# Side-chain substitutions in a minibinder against an acyl-CoA thioesterase

The target is an acyl-CoA thioesterase from a Gammaproteobacteria bacterium.

Target sequence: MIESQWKHVVEWGECDPAGIVFYPNFYRWFDTSSHHMMKIHGFGQNEMISLYGIVGFPLIEAHAKFLQPLRWEDQVKVQSFIQKHSRRTFTIQHKIYRLTDSEELCVDGYEVRIWGMKDKETGVLNAWNLPDEFIQYLTNSSD

Starting binder sequence: DELAEARQKAEDAARIATEAPTEESEEVDRQAIFVRVGGSVYFAALVKNKDGEWKLKRIRKAR

The predicted pose of the binder on its target:
């Protein structure tokens, strides 16, 4: 399974006047964690652009549940993993934990992404069938 | 031949990854690499063993 952990300390500037993380920053963390996960498994965006001629891994859907607030200087871990895929999409789950003596789940969400291919004449972004190499890696196939 | 060269390049990459690990390489026990040989690209799967060494598990020609 493709998974990763991305650690971060909440910065003062990520918080709103109420002193808790301004919610769009959770989506920034999802995005950062997704690119980190792909890179450390060998499917980094720049490498895949070079190899396959895609434009990247565009987002088509994102969702989050905000369970507990996070505050300035909280230590967080973003656990990310590819939960499922179709012919053309892959779904990345994101779990954001506050790290103290334990791990407390604070945000639970997901992203749905594609391998984006741009039509050279029209400029229209299309979803590419997931490469066989990627599917094989996701399924941990021996062939 | 071409496959043998691709295998050697993947094994060299595995050795390099083992000898100079990054914070990122310590987070995972498997990864993919793509190696170019002539006009072909090969997909190689690496697996980290219990001693922390990256080993080539599979290699095949990519699409």
């Amino acid at each position: 399974m493709i998974e990763s952990q991305w650690k971060h300390v909440v910065e003062w500037g990520e918080c709103d006047p109420a002193g808790i993380v301004f919610y769009p920053n959770f989506y920034r963390w999802f995005d950062t964690s997704s690119h980190h996960m792909m890179k450390i498994h060998g499917f980094g965006q720049n490498e895949m652009i070079s190899l396959y001629g895609i434009v990247g891994f565009p987002l088509i859907e994102a969702h989050a549940k905000f369970l507990q607030p996070l505050r300035w200087e909280d230590q967080v871990k973003v656990q990310s993993f590819i939960q499922k895929h179709s012919r053309r999409t892959f779904t990345i789950q994101h779990k954001i934990y506050r790290l103290t003596d334990s791990e407390e789940l604070c945000v639970d969400g997901y992203e749905v992404r594609i391998w984006g291919m741009k039509d050279k004449e029209t400029g229209v972004l299309n979803a590419w069938n997931l490469p066989d190499e990627f599917i094989q890696y996701l399924t941990n196939s021996s062939d | 031949d071409e496959l043998a060269e691709a295998r050697q390049k993947a094994e060299d990459a595995a050795r390099i990854a083992t000898e100079a690990p990054t914070e990122e390489s310590e987070e995972v026990d498997r990864q993919a690499i793509f190696v170019r040989v002539g006009g072909s690209v090969y997909f190689a799967a690496l697996v980290k063993n219990k001693d922390g060494e990256w080993k080539l598990k599979r290699i095949r020609k990519a699409r």

All structures and binding effects described here were computed, and none were measured.

## Glycine in place of Arg60

Arg60, in the binder's third strand, formed a hydrogen bond with target Gln136. With glycine there, predicted binding was about the same as for the starting design, which remained the template (the best design so far). Gly60 made no steady target contact, suggesting that the hydrogen bond was dispensable.

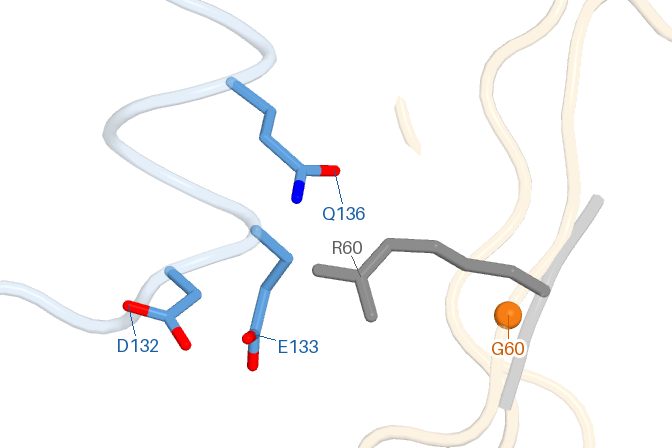
Glycine in place of Arg60 near target Asp132, Glu133 and Gln136, with the old side chain gray, the new residue orange and the target blue. The close-ups each come from a single predicted structure, whose polar contacts are dashed; the text counts only contacts that most of the models share.

## Aspartate in place of Glu27, phenylalanine in place of Arg30

Glu27, in the binder's second helix, hydrogen-bonded to target His36 and rested on Ile40. Arg30, in the first strand, lay against target Tyr137 and Asn140 and hydrogen-bonded to both. The variant was much less likely to bind, by the model, and had no reliable pose. Aspartate has a shorter reach and phenylalanine lacks side-chain hydrogen-bond donors, so either could have been responsible.

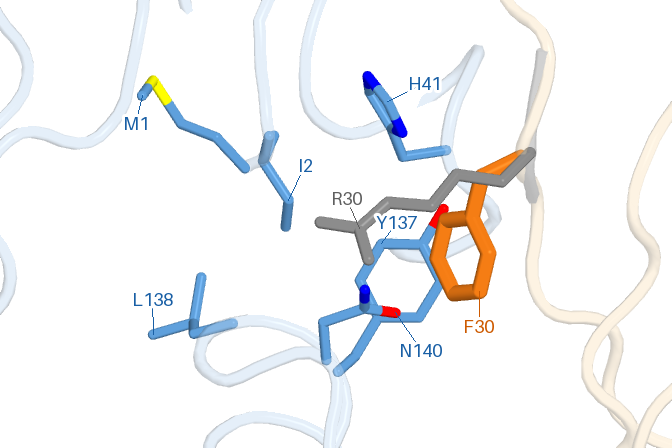
Phenylalanine in place of Arg30, laid onto the template's pose near target His41, Tyr137 and Asn140.

## Histidine in place of Gln31

Binder Gln31 touched target His41 and bonded to Tyr137 through its own backbone. Histidine left predicted affinity essentially unchanged, and the template stood. His31 kept both contacts and added a hydrogen bond to the backbone of target Ile40, without evident benefit.

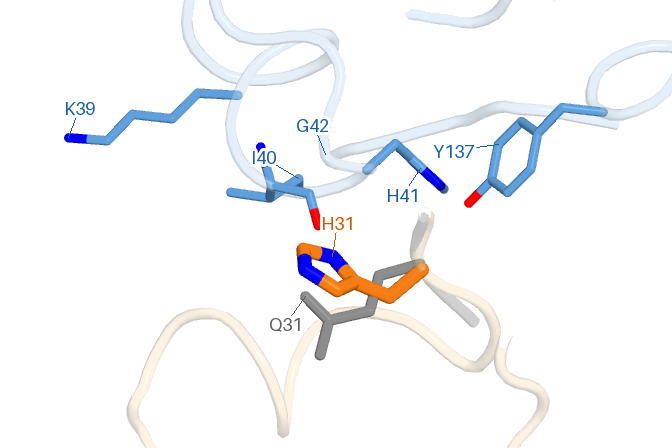
Histidine in place of Gln31 beside target Ile40, His41 and Tyr137.

## Serine in place of Arg30, tyrosine in place of Phe43

Besides Arg30, with its bonds to target Tyr137 and Asn140, this variant replaced the binder's Phe43, a second-strand residue lying against target Glu133 and Tyr137. Predicted binding was far weaker, and the model could not place the binder with confidence. Both variants lacking Arg30 had lost their pose, hinting that its long, hydrogen-bonding side chain mattered, although neither changed it alone.

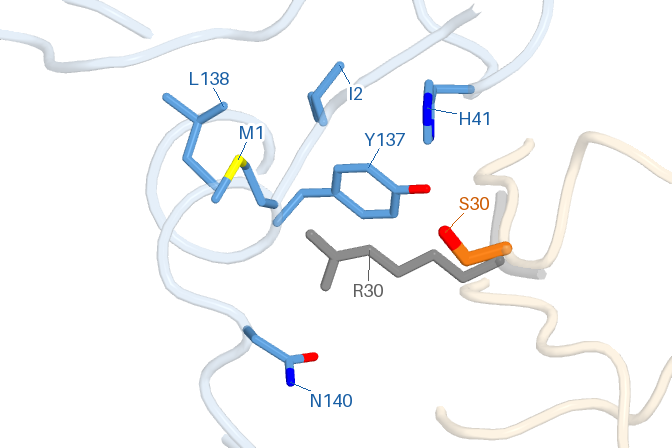
Serine in place of Arg30, laid onto the template's pose near target His41, Tyr137 and Asn140.

## Histidine in place of Phe34

Phe34, in the binder's first strand, sat against a hydrophobic patch formed by target Phe43, Met48 and Leu51. The histidine variant was expected to be a weaker binder and was set aside. His34 still reached Met48 and Leu51 but lost the target's Phe43. A smaller, more polar ring probably suited this oily surface less well.

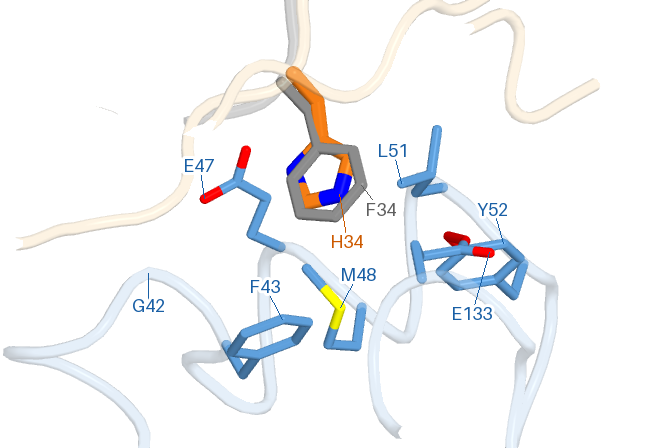
Histidine in place of Phe34 beside target Phe43, Met48 and Leu51.

## Glutamine in place of Glu27, arginine in place of Gln31

In the template, Glu27 contacted target His36 and Ile40, while Gln31 contacted His41 and Tyr137. Predicted affinity was higher with the two substitutions, and this variant became the template.

Gln27 kept the hydrogen bond to His36, and Arg31 reproduced its predecessor's contacts. Elsewhere, binder Arg63 gained a bond to the backbone of target Leu51, and Arg60 lost its bond to Gln136. These small shifts did not explain the gain. Both substitutions made the acidic binder less negative, which may have helped.

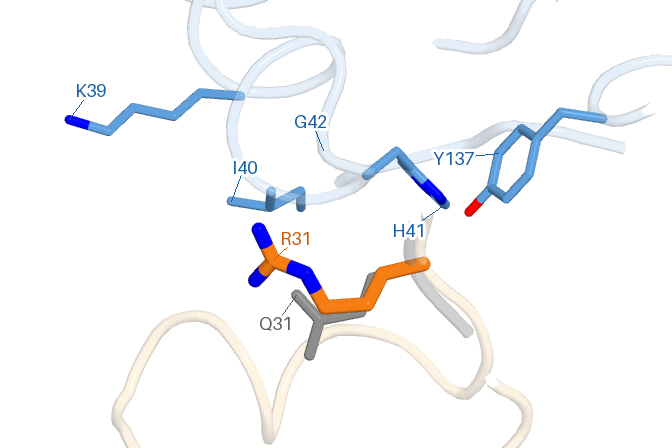
Arginine in place of Gln31 beside target Ile40, His41 and Tyr137.

## Leucine in place of Arg31, arginine in place of Val41

Binder Arg31 contacted target His41 and Tyr137, and Val41, in the second strand, touched target Leu51. By the model, the variant was far less likely to bind, and no dependable pose emerged. Placing a long, charged side chain beside the hydrophobic patch was a plausible cause, but leucine's contribution could not be separated.

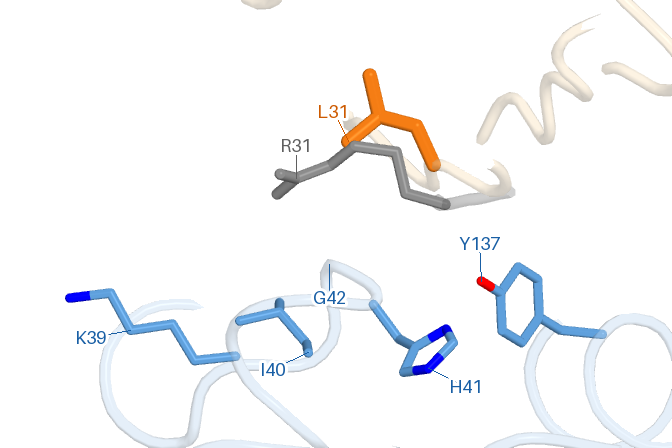
Leucine in place of Arg31, laid onto the template's pose near target His41 and Tyr137.

## Tryptophan in place of Gln27, tyrosine in place of Val28

Binder Gln27 hydrogen-bonded to target His36, and the adjacent loop residue Val28 rested on Ile40 and His41. Predicted binding was much weaker for this pair, which was not kept. Trp27 touched target Gln5 instead of bonding to His36, while Tyr28 retained valine's partners. Two large neighboring rings may have fitted poorly against the target helix.

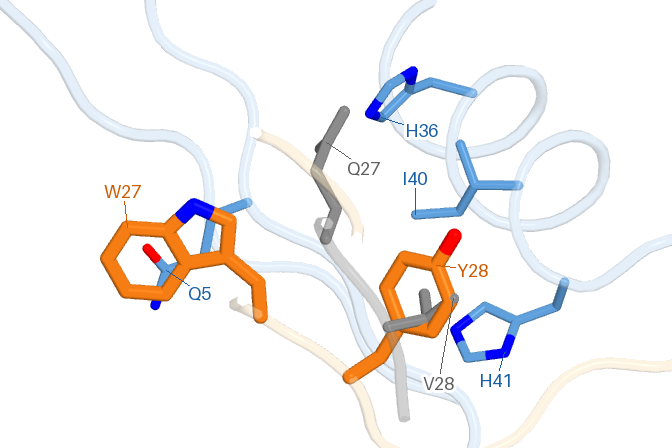
Tryptophan in place of Gln27 and tyrosine in place of Val28 near target Gln5, His36, Ile40 and His41.

## Methionine in place of Ala45

Ala45, in the binder's second strand, had no steady contact with the target. The methionine variant was expected to be a stronger binder and became the template.

Met45 reached target Tyr137. Its flexible, nonpolar side chain probably filled space beside the aromatic ring that alanine was too short to occupy. Binder Gln27 also exchanged its hydrogen bond to target His36 for one to the backbone of Gln5.

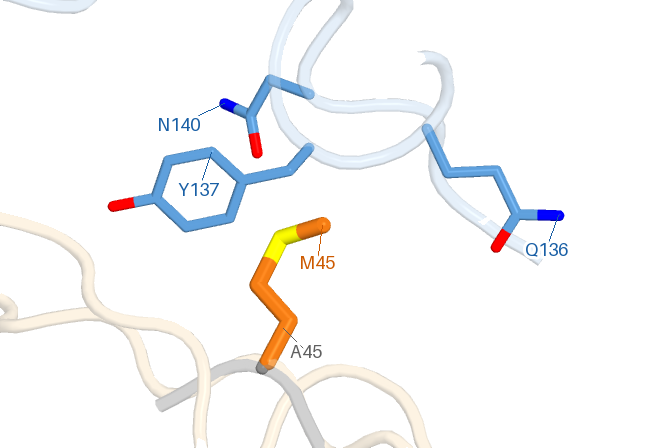
Methionine in place of Ala45 beside target Gln136, Tyr137 and Asn140.

## Glutamine in place of Arg31

Binder Arg31 lay against target His41 and made a backbone hydrogen bond to Tyr137. Restoring the original glutamine made little difference to predicted affinity, so the template kept arginine. Gln31 preserved only the backbone bond. Arginine thus seemed unnecessary here, which pointed tentatively to Gln27 as the source of their earlier joint gain.

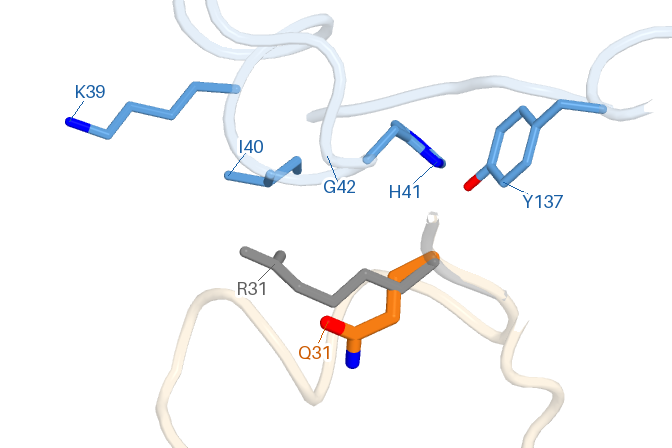
Glutamine in place of Arg31 near target His41 and Tyr137.

## Methionine in place of Gln27

Binder Gln27 bonded to the backbone of target Gln5 and touched Ile40. With methionine, the design was about as likely to bind, by the model, and the template was retained. Met27 lay against target His36 and Ile40, and binder Glu24 gained a salt bridge to target Lys39. These contacts may have offset the lost hydrogen bond.

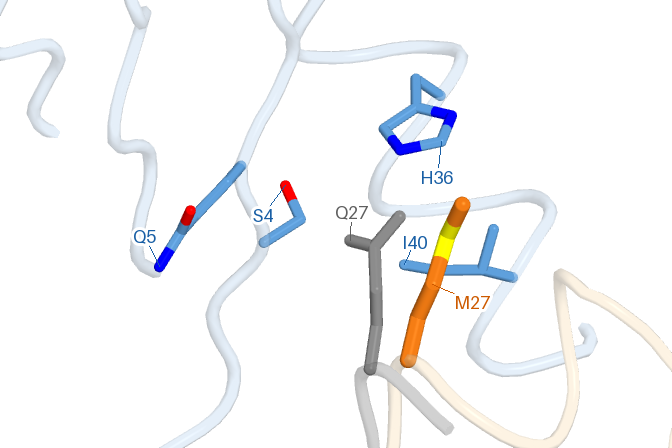
Methionine in place of Gln27 near target Gln5, His36 and Ile40.

## Histidine in place of Phe43, isoleucine in place of Arg58

The binder's Phe43 touched target Glu133. Arg58, in the third strand, ran along the target's tail from Ser141 to Asp143, bonding to the backbone of Ser141 and Ser142. Predicted affinity was lower, and neither substitution was kept. His43 still touched Glu133, while Ile58 met Gln136 and Ser142 without hydrogen bonds. A more polar ring at position 43 may have been costly, but the two effects were not separated.

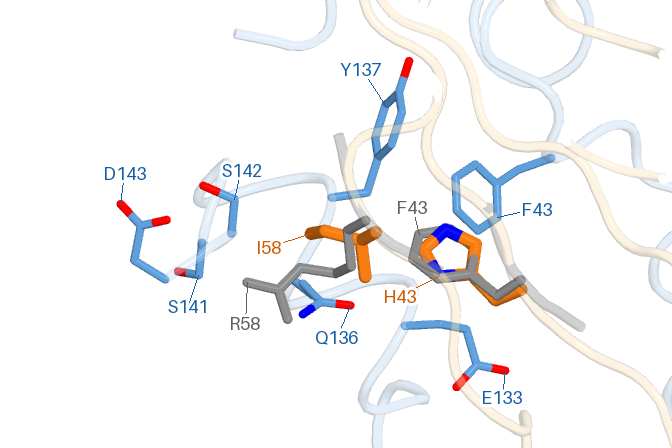
Histidine in place of Phe43 and isoleucine in place of Arg58 near target Glu133, Gln136 and Ser142.

## Tyrosine in place of Phe34

Binder Phe34 contacted target Phe43, Met48 and Leu51, and tyrosine added only a hydroxyl group. The variant was expected to be a much weaker binder and was discarded. Like histidine, Tyr34 kept Met48 and Leu51 but lost the target's Phe43. Together, the two results suggested that this patch accommodates polar ring groups poorly.

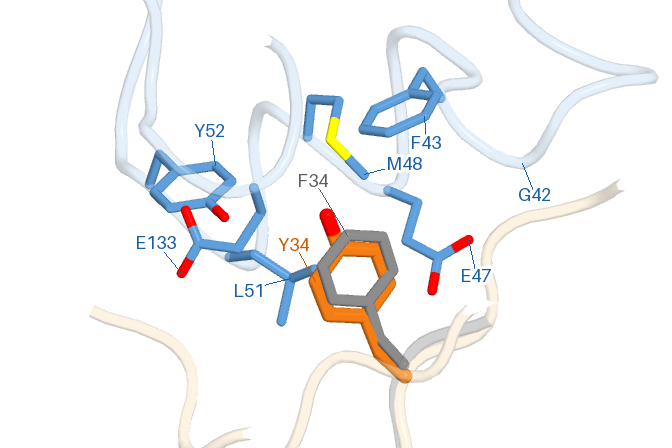
Tyrosine in place of Phe34 beside target Phe43, Met48 and Leu51.

## Glutamine in place of Arg31, arginine in place of Lys48

Binder Arg31 contacted target His41 and Tyr137, whereas Lys48, in the second strand, had no steady target partner. Predicted binding stayed roughly level, leaving the template in place. Gln31 again kept the backbone bond to Tyr137, and Arg48 found no partner either, as might be expected of a conservative exchange outside the interface.

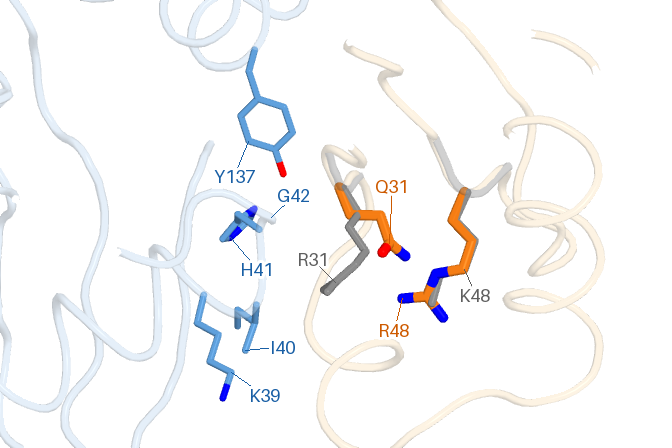
Glutamine in place of Arg31 and arginine in place of Lys48, with target His41 and Tyr137 drawn.

## Tyrosine in place of Ala32

Ala32, in the binder's first strand, formed a backbone-to-backbone hydrogen bond with target His41 and nestled against Gly42, Phe43 and Tyr137. With tyrosine, predicted affinity was far lower and the binder's placement became uncertain. The site probably had room for little more than a methyl group, so a ring would have pushed the backbones apart.

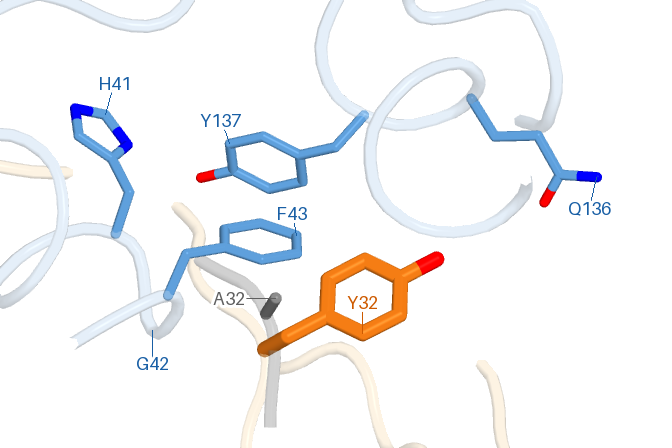
Tyrosine in place of Ala32, with target His41, Gly42, Phe43 and Tyr137 drawn.

## Serine in place of Arg58

Binder Arg58 extended along target Ser141, Ser142 and Asp143, hydrogen-bonding to the tail's backbone. Predicted binding was stronger with serine, and the variant became the template.

Ser58 touched only Ser142, but binder Phe34 now reached target Glu133, and binder Phe43 and Met45 both reached Gln136. Binder Arg31 lost its backbone bond to Tyr137. Removing a bulky side chain may have let the sheet settle against the target helix, outweighing the lost bonds.

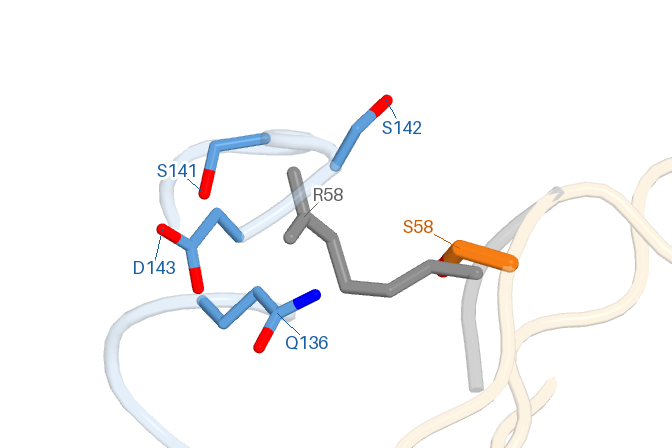
Serine in place of Arg58 near target Gln136, Ser141, Ser142 and Asp143.

## Tyrosine in place of Gln27 and of Val41

Binder Gln27 touched target Gln5 and Ile40 and bonded to the Gln5 backbone, while Val41 touched Leu51. The double-tyrosine variant was less likely to bind, by the model, and was not adopted. Tyr27 kept those contacts and added target Glu3 and Ser4, and Tyr41 still met Leu51. The contacts did not explain the decline, which could have come from either ring.

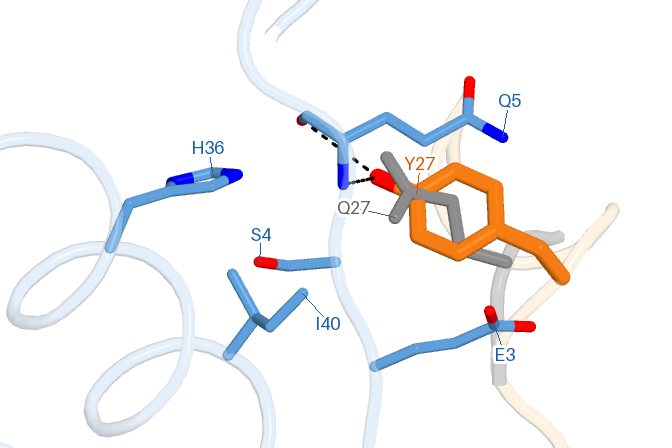
Tyrosine in place of Gln27 near target Glu3, Ser4, Gln5 and Ile40, with the template laid onto the variant's pose.

## The resulting design

The best design carried glutamine in place of Glu27, arginine in place of Gln31, methionine in place of Ala45 and serine in place of Arg58. Its interface was modelled with confidence, and it was expected to be a much stronger binder than the starting design.

Final binder sequence: DELAEARQKAEDAARIATEAPTEESEQVDRRAIFVRVGGSVYFAMLVKNKDGEWKLKSIRKAR

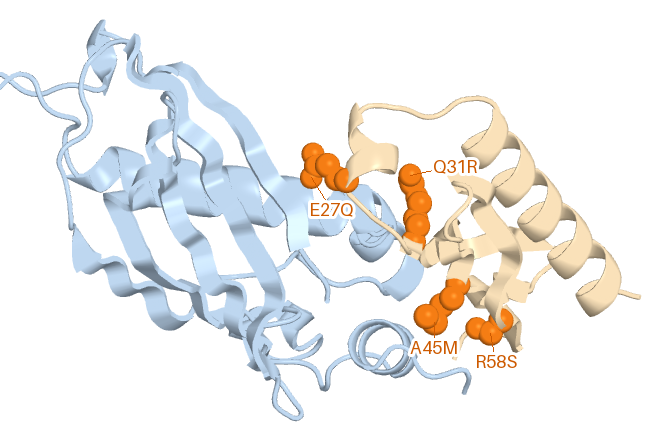
The final complex, with the target pale blue, the binder pale orange and the side chains that differ from the start as orange spheres.

## What the target wants from a binder

The predictions favored a sheet with a mostly nonpolar face. Its clearest requirements were phenylalanine at binder position 34, against target Phe43, Met48 and Leu51, and a small residue at 32, where the backbone paired with target His41. Methionine at 45 improved predicted binding beside target Tyr137, as did a small serine at 58 beside the tail.

Binder Arg30, facing target Tyr137 and Asn140, appeared worth keeping, along with the nonpolar Val28, Val41 and Phe43, although each was changed only in pairs. Position 27 accepted glutamine or methionine, position 31 accepted glutamine, histidine or arginine, and Arg60 was dispensable in the starting design.

The predictions argued against polar rings at 34 and bulk at 32 and, less certainly, against large aromatics at 27 and 28 or a charged or bulky residue at 41.